Client: The target is a bacterial DUF5615 domain-containing protein, or possibly one domain of it. Where does my 63-residue minibinder sit on it?

Target sequence: MIKFLADENFNNQIVRGILRQNPDIDLVRVQDVNLSGFDDPTVLDWAAKQERIVLTHDVATMITFAYQRIQVGLSMPGLFEVSRRVPVGLAIEEIILIAECSLEGEWEGQVRFLPLR

Starting binder: MPPEVIAEKIFIKLKDELEKAGFSKSDIYYKLLIAVKELIKYFGKDFKRKIKKIYKEVREELQ

In silico complex, binder last:
Amino acid sequence: MIKFLADENFNNQIVRGILRQNPDIDLVRVQDVNLSGFDDPTVLDWAAKQERIVLTHDVATMITFAYQRIQVGLSMPGLFEVSRRVPVGLAIEEIILIAECSLEGEWEGQVRFLPLR
Amino acid sequence: MPPEVIAEKIFIKLKDELEKAGFSKSDIYYKLLIAVKELIKYFGKDFKRKIKKIYKEVREELQ
């Protein structure tokens, strides 16, 4: 099953809702792995080494650094940007669907936006 | 026709049409995932597990 890393500012209600609904999903937070306060390139490098897909609300800096990794040929297992305007219940539902339906490595080099459109 | 048979036909047809149109594999699989979401919405949550199962089987057979 694919694995996730929620960046530091990712809504904890979404994280808790995912794990409550499907406790088999491997999702950790930046703060759970001692990366609080680290810059986006460091967080992305850690996620790549852990084969984790990043969950973020950030449409600017996190996404920019994810694309920079792809451009220079570094691994980027995937990134999903979730707008803060997306209802919590919809975000939970779609991330669970992605986790349950995806093959390992499917999201390599991809930046995608939720809700799925 | 049962929802799982309908879903299988839709996934295969959509994949074939997108390949013919020149979409990348990653874009095709992304669009198939959108179709999973839409079919679950259409048939209702009672069919969610069946639709997900058929999607995975179609993905494995088409790889």

Consultant: Its second and third helices lie against a target helix carrying E94, L97, E100 and C101, and against neighboring strands and loops that include E106, W107, R112, L116 and R117. All structures and effects described here are model predictions, untested by experiment.

Client: What happens with Y to W at position 30 and I to V at position 34 of the binder?

Consultant: Predicted affinity increases, and this variant becomes the current lead. Y30 rests on the target's W107, R112 and L116, and the larger tryptophan also reaches F80, I98 and L114. V34 keeps the isoleucine's contacts with target L116 and R117, while binder S26 gains hydrogen bonds to Q110 and R112. Fuller nonpolar packing may help, but neither mutation can be credited alone.

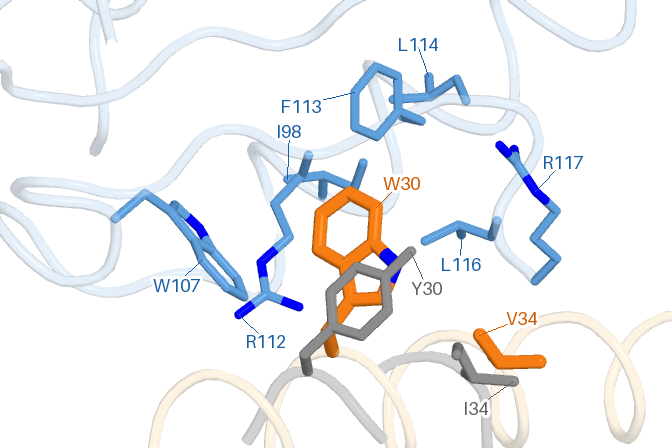
Y to W at position 30 and I to V at position 34 near target I98, W107 and L116, with old side chains gray, new ones orange and target residues blue. Throughout, dashed lines are the polar contacts of just the one model drawn; only those that persist from model to model count as bonds in the text.

Client: And L to I at position 33?

Consultant: It ranks better and is carried forward. The leucine touches target C101 and W107; isoleucine keeps both and adds L97. Binder K37 also regains L97, though it loses a hydrogen bond to the L116 backbone. The different branching probably fits this hydrophobic surface more closely.

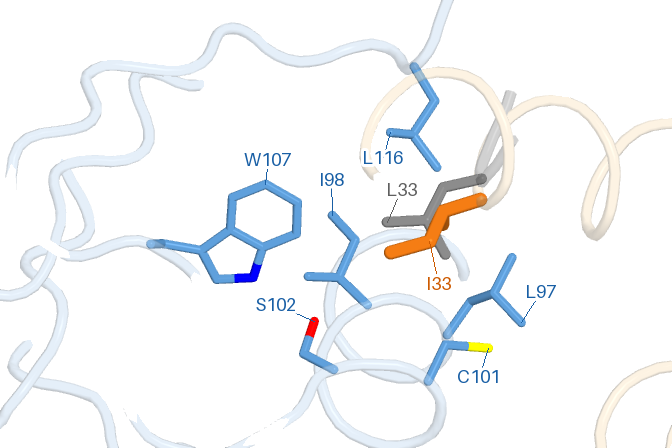
L to I at position 33, with target L97, C101 and W107.

Client: What about R to E at position 59?

Consultant: That is predicted to weaken binding sharply. R59 lies against target L103 and forms a salt bridge with E106. The variant yields no reliable bound structure, so its contacts are unknown, but placing a negative charge beside E106 plausibly turns attraction into repulsion.

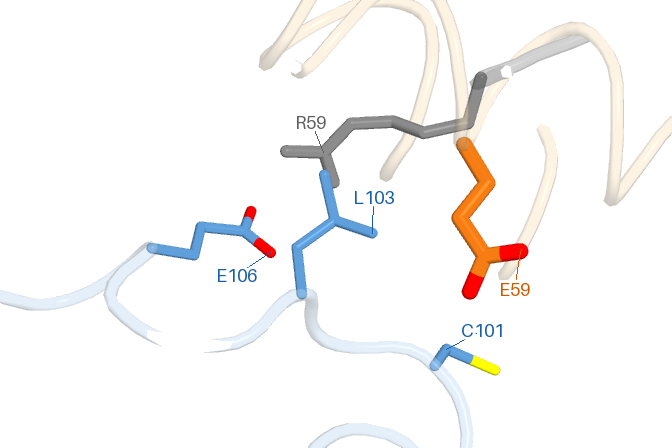
R to E at position 59, with target L103 and E106.

Client: How do W to I at position 30 and V to D at position 34 fare?

Consultant: They come out far behind in the prediction, again without a trustworthy placement. The pair removes the ring spanning target F80, I98 and W107, and puts a charge where valine meets L116 and R117. Burying aspartate against leucine could be costly, but the two effects cannot be separated.

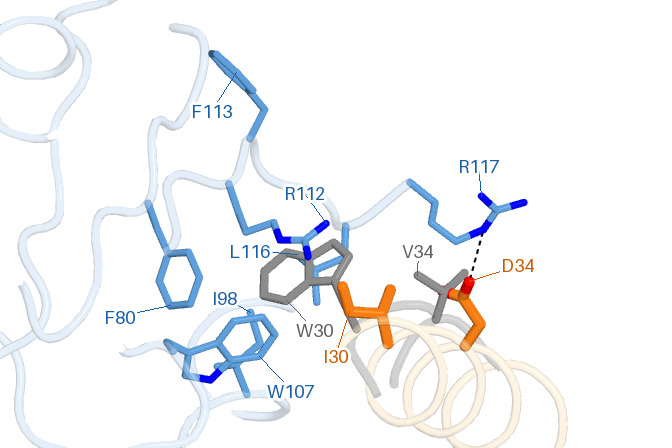
W to I at position 30 and V to D at position 34, with target W107, L116 and R117.

Client: Suppose we take D to Y at position 27 and K to L at position 56?

Consultant: The variant ranks far worse. D27's salt bridge to target R112 disappears, and tyrosine finds no stable partner. K56's hydrogen bond to the E100 backbone gives way to a leucine that only grazes C101. Binder S26 also loses its bonds to Q110 and R112. These polar losses may add up, though either mutation could be responsible.

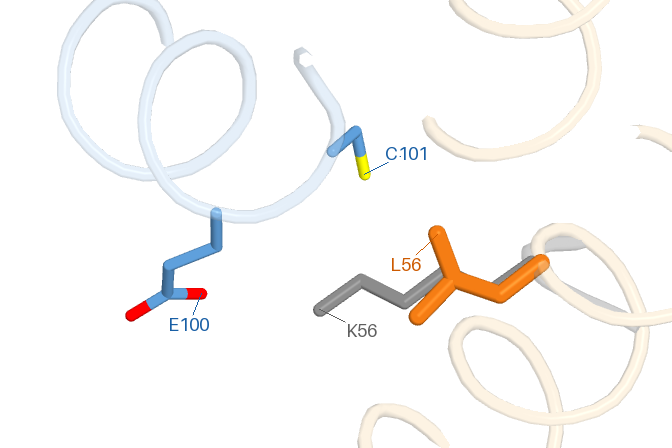
K to L at position 56, with target E100 and C101.

Client: What do V to N at position 34 and Q to I at position 63 do?

Consultant: Together they are predicted to be neutral, so the current lead stays. Asparagine meets target L116 and R117 as valine does, suggesting that an uncharged polar group fits here. The terminal Q63 only brushes target L103, and isoleucine makes no lasting contact, so little is at stake there.

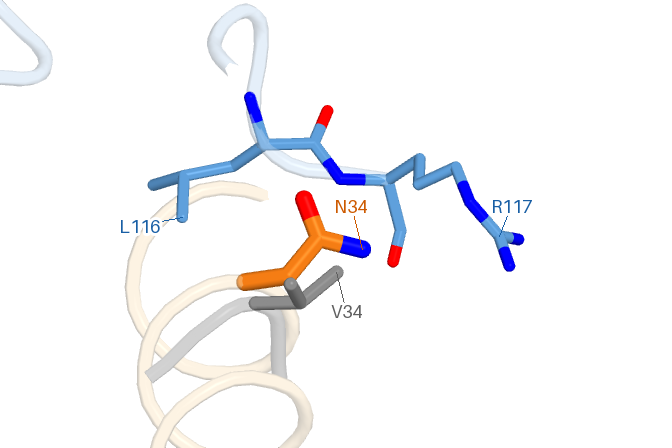
V to N at position 34, with target L116 and R117.

Client: How about Y to I at position 29 with R to K at position 59?

Consultant: This pair is predicted to strengthen binding and joins the current lead. Y29 hardly reaches target E106 and W107, whereas isoleucine settles against W107. K59 gives up L103 but keeps the E106 salt bridge and adds a hydrogen bond to the C101 backbone. Elsewhere, binder K48 pairs with E100, and K56 loses its bond to that residue's backbone. Better packing, better polar pairing or both could explain the gain.

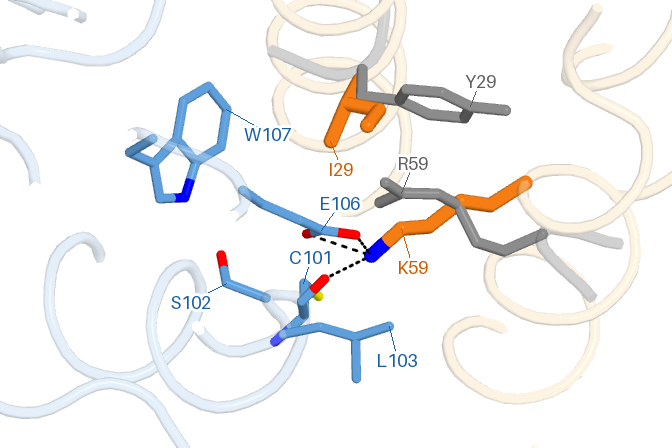
Y to I at position 29 and R to K at position 59, with target C101, E106 and W107.

Client: What comes of V to L at position 36?

Consultant: Predicted affinity is essentially unchanged, and V36 stays. Both side chains lean on target L97, and the extra carbon finds no new partner.

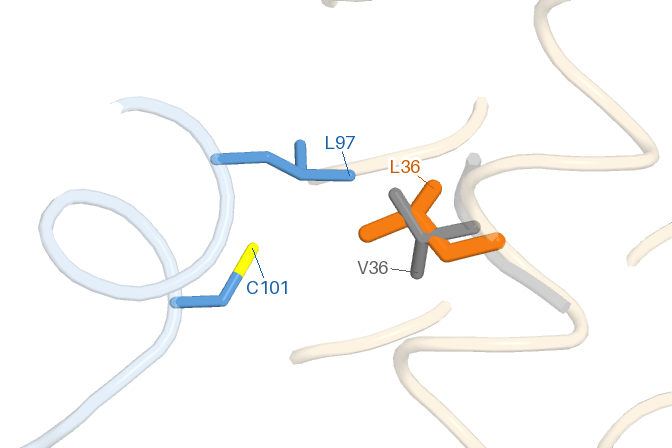
V to L at position 36, with target L97 and C101.

Client: And W to S at position 30 with K to L at position 52?

Consultant: The variant ranks about level and is not adopted. Of the tryptophan's broad footprint on the target, serine keeps only W107. L52 rests against E100, losing the lysine's salt bridge there and its contact with C101. New hydrogen bonds from binder K31 and K37 to the target backbone may compensate, but the contacts don't really explain the tie. Tryptophan is evidently dispensable in this combination.

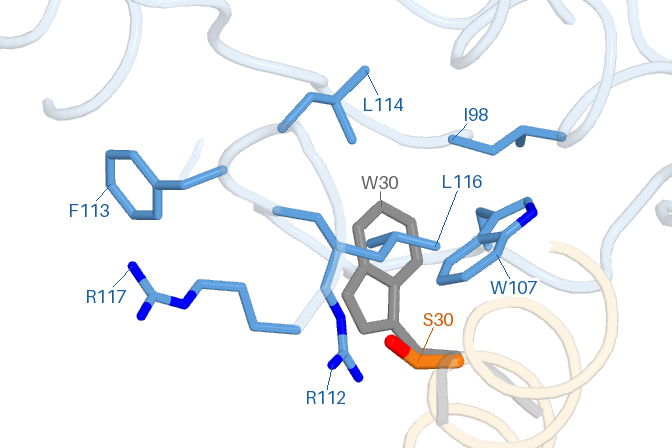
W to S at position 30, with target I98, W107, R112 and L116.

Client: What is the effect of K to T at position 31?

Consultant: It is predicted to be neutral, and the current lead stands. K31 only skims target R117, and threonine has no consistent contact, as might be expected at the rim of an interface.

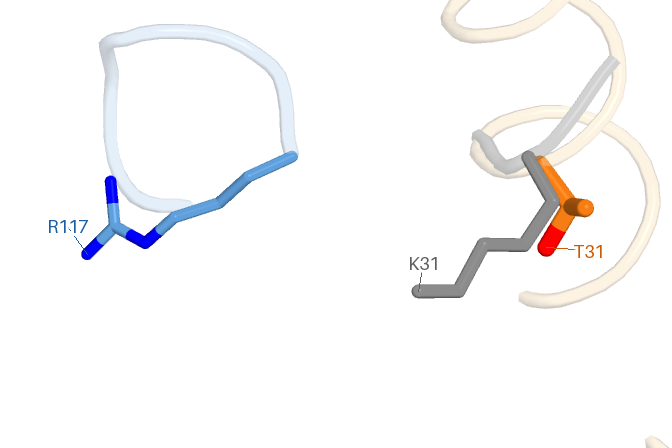
K to T at position 31, with target R117.

Client: What about Y to F at position 55?

Consultant: It comes out even in the prediction, so Y55 remains. Tyrosine lies against target C101 and hydrogen-bonds to its backbone. Phenylalanine keeps only the packing, which suggests the hydroxyl adds little.

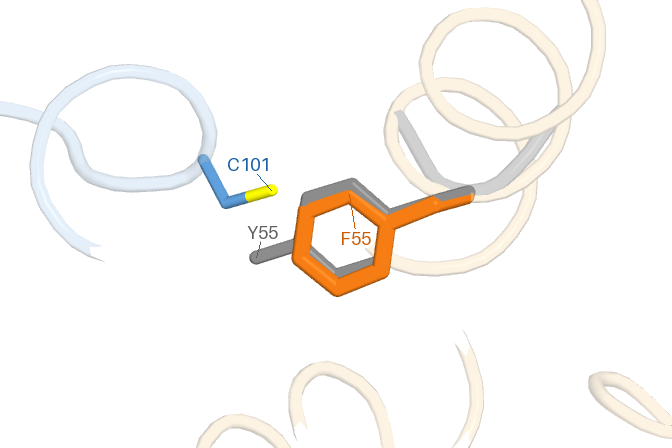
Y to F at position 55, with target C101.

Client: And K to Q at position 37?

Consultant: Predicted affinity holds steady, and K37 is kept. Glutamine replaces the salt bridge to target E94 with a hydrogen bond and still lies along E94, L97 and L116. A long side chain with a polar tip seems sufficient.

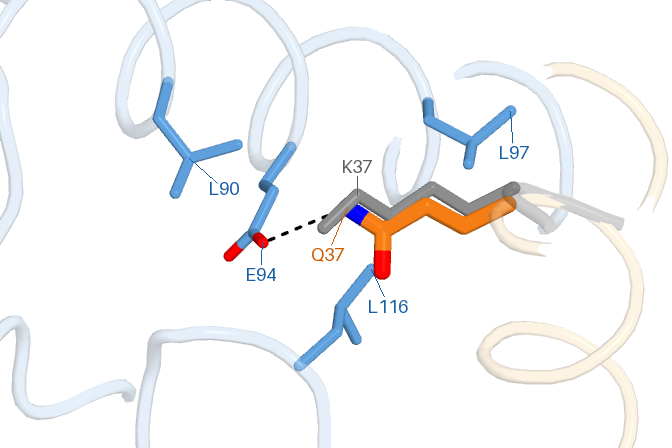
K to Q at position 37, with target E94, L97 and L116.

Client: How does S to H at position 26 fare?

Consultant: It ranks about the same and is set aside. Serine hydrogen-bonds to target Q110 and R112. Histidine keeps Q110 and loses R112, but bonds to the E106 backbone and touches W107, apparently a fair exchange.

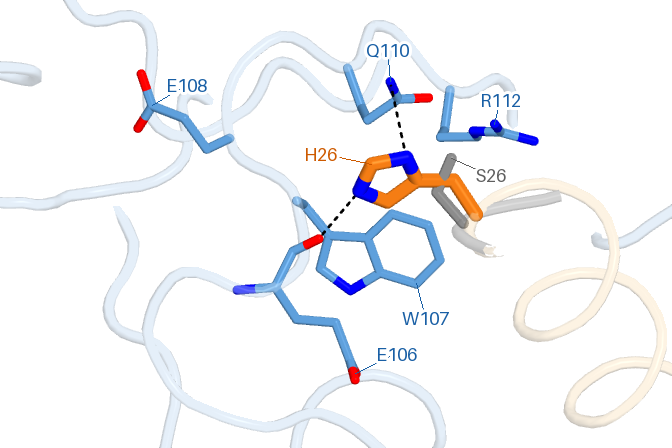
S to H at position 26, with target E106, W107, Q110 and R112.

Client: What of D to F at position 27 with K to Q at position 31?

Consultant: The prediction puts them level with the current lead, which is retained. Phenylalanine loses the salt bridge and scarcely meets target R112, while Q31 turns a glancing contact with R117 into a hydrogen bond to its backbone. One may offset the other. Losing the D27 salt bridge therefore need not be costly, and may not explain the earlier drop with Y27 and L56.

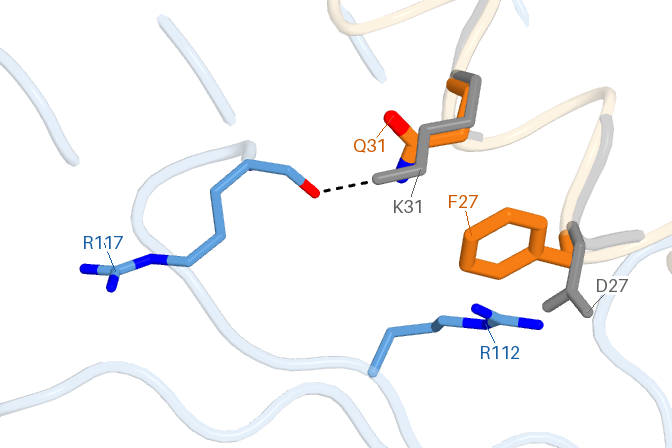
D to F at position 27 and K to Q at position 31, with target R112 and R117.

Client: What happens with Y to K at position 55?

Consultant: It is predicted to be strongly deleterious. Lysine loses the hydrogen bond to the target's C101 backbone, touches L97 and C101, and forms a salt bridge with E100, while binder K48 and K52 lose theirs. Since phenylalanine does without that hydrogen bond, the likelier causes are the missing ring and crowded positive charges.

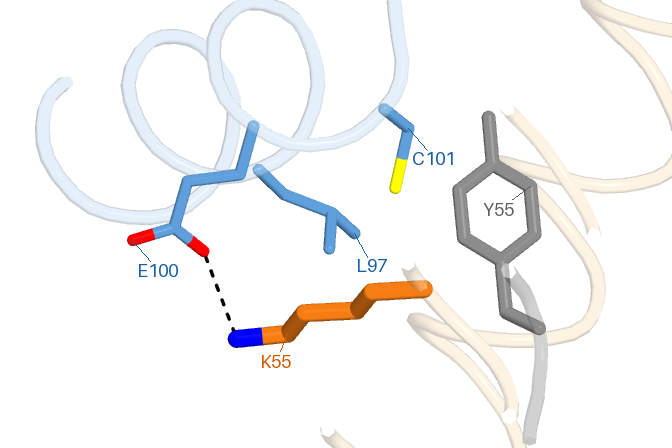
Y to K at position 55, with the old binder laid onto the new pose beside target L97, E100 and C101.

Client: And K to R at position 31 with K to V at position 52?

Consultant: Predicted affinity hardly moves, so neither is kept. R31 loses the lysine's faint contact with target R117. V52 stays against C101 without the E100 salt bridge, and binder K56 regains its bond to the E100 backbone. Nearby lysines may cover for K52.

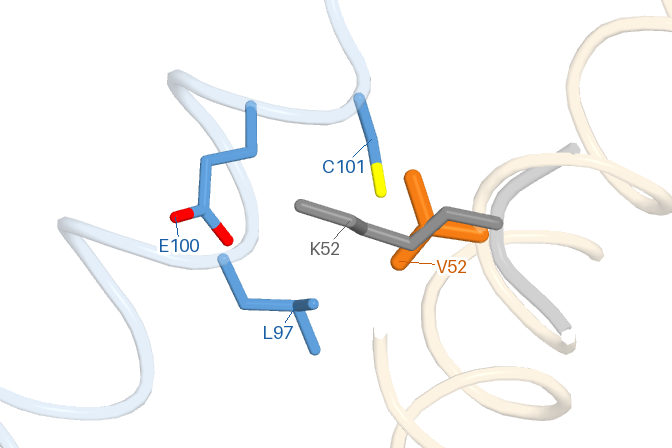
K to V at position 52, with target L97, E100 and C101.

Client: What about V to A at position 34 with Y to Q at position 55?

Consultant: Predicted affinity decreases steeply, and the current lead stays. Alanine falls short of target L116 and R117, and binder K37 loses L116 too. Q55 still touches C101 but lacks the ring and the backbone hydrogen bond. Ring loss would fit the lysine result at 55, although the alanine may also contribute.

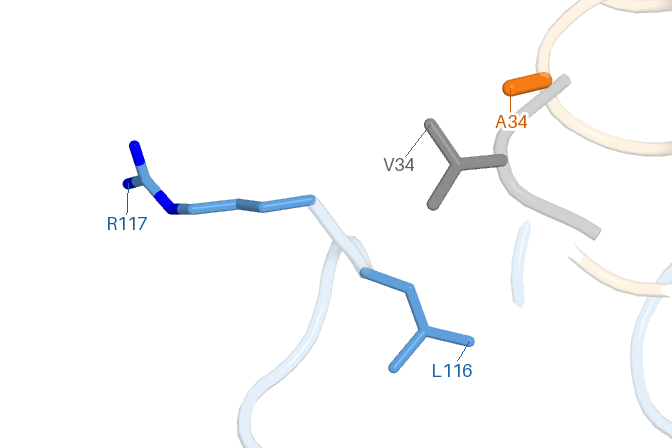
V to A at position 34, with target L116 and R117.

Client: Which design is best overall?

Consultant: The one carrying I29, W30, I33, V34 and K59. It ranks far better than the starting binder, and its interface is predicted with confidence.

Final binder: MPPEVIAEKIFIKLKDELEKAGFSKSDIIWKLIVAVKELIKYFGKDFKRKIKKIYKEVKEELQ

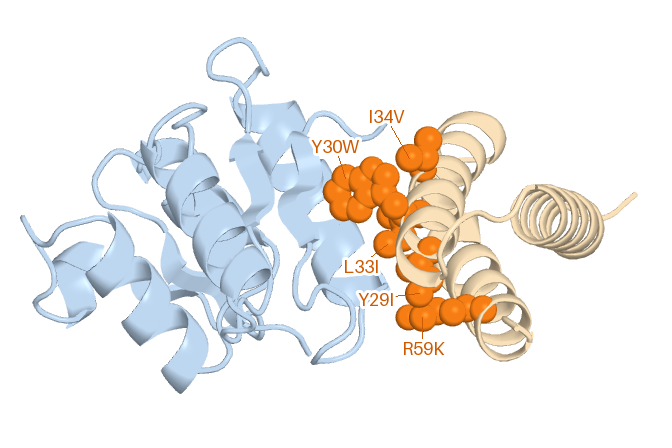
The final complex, with the target pale blue, the binder pale orange and side chains that differ from the start as orange spheres.

Client: So what does this target want from a binder?

Consultant: The predictions favor a hydrophobic center on the binder's second helix, covering target L97, C101, W107 and L116. Isoleucine at 33 is the one gain traced to a single mutation. I29, W30 and V34 belong to favorable pairs, though serine at 30 and asparagine at 34 are each tolerated in combination. On the third helix, they favor an aromatic ring at 55 against target C101 and a positive charge at 59 facing E106.

Around the edge there is more freedom: serine or histidine at 26, several residues at 31 and 52, valine or leucine at 36, and lysine or glutamine at 37 toward target E94. The clearest things to avoid are glutamate at 59 and lysine at 55. The pairs I30 with D34, Y27 with L56, and A34 with Q55 are also strongly disfavored, though the blame within each is unresolved.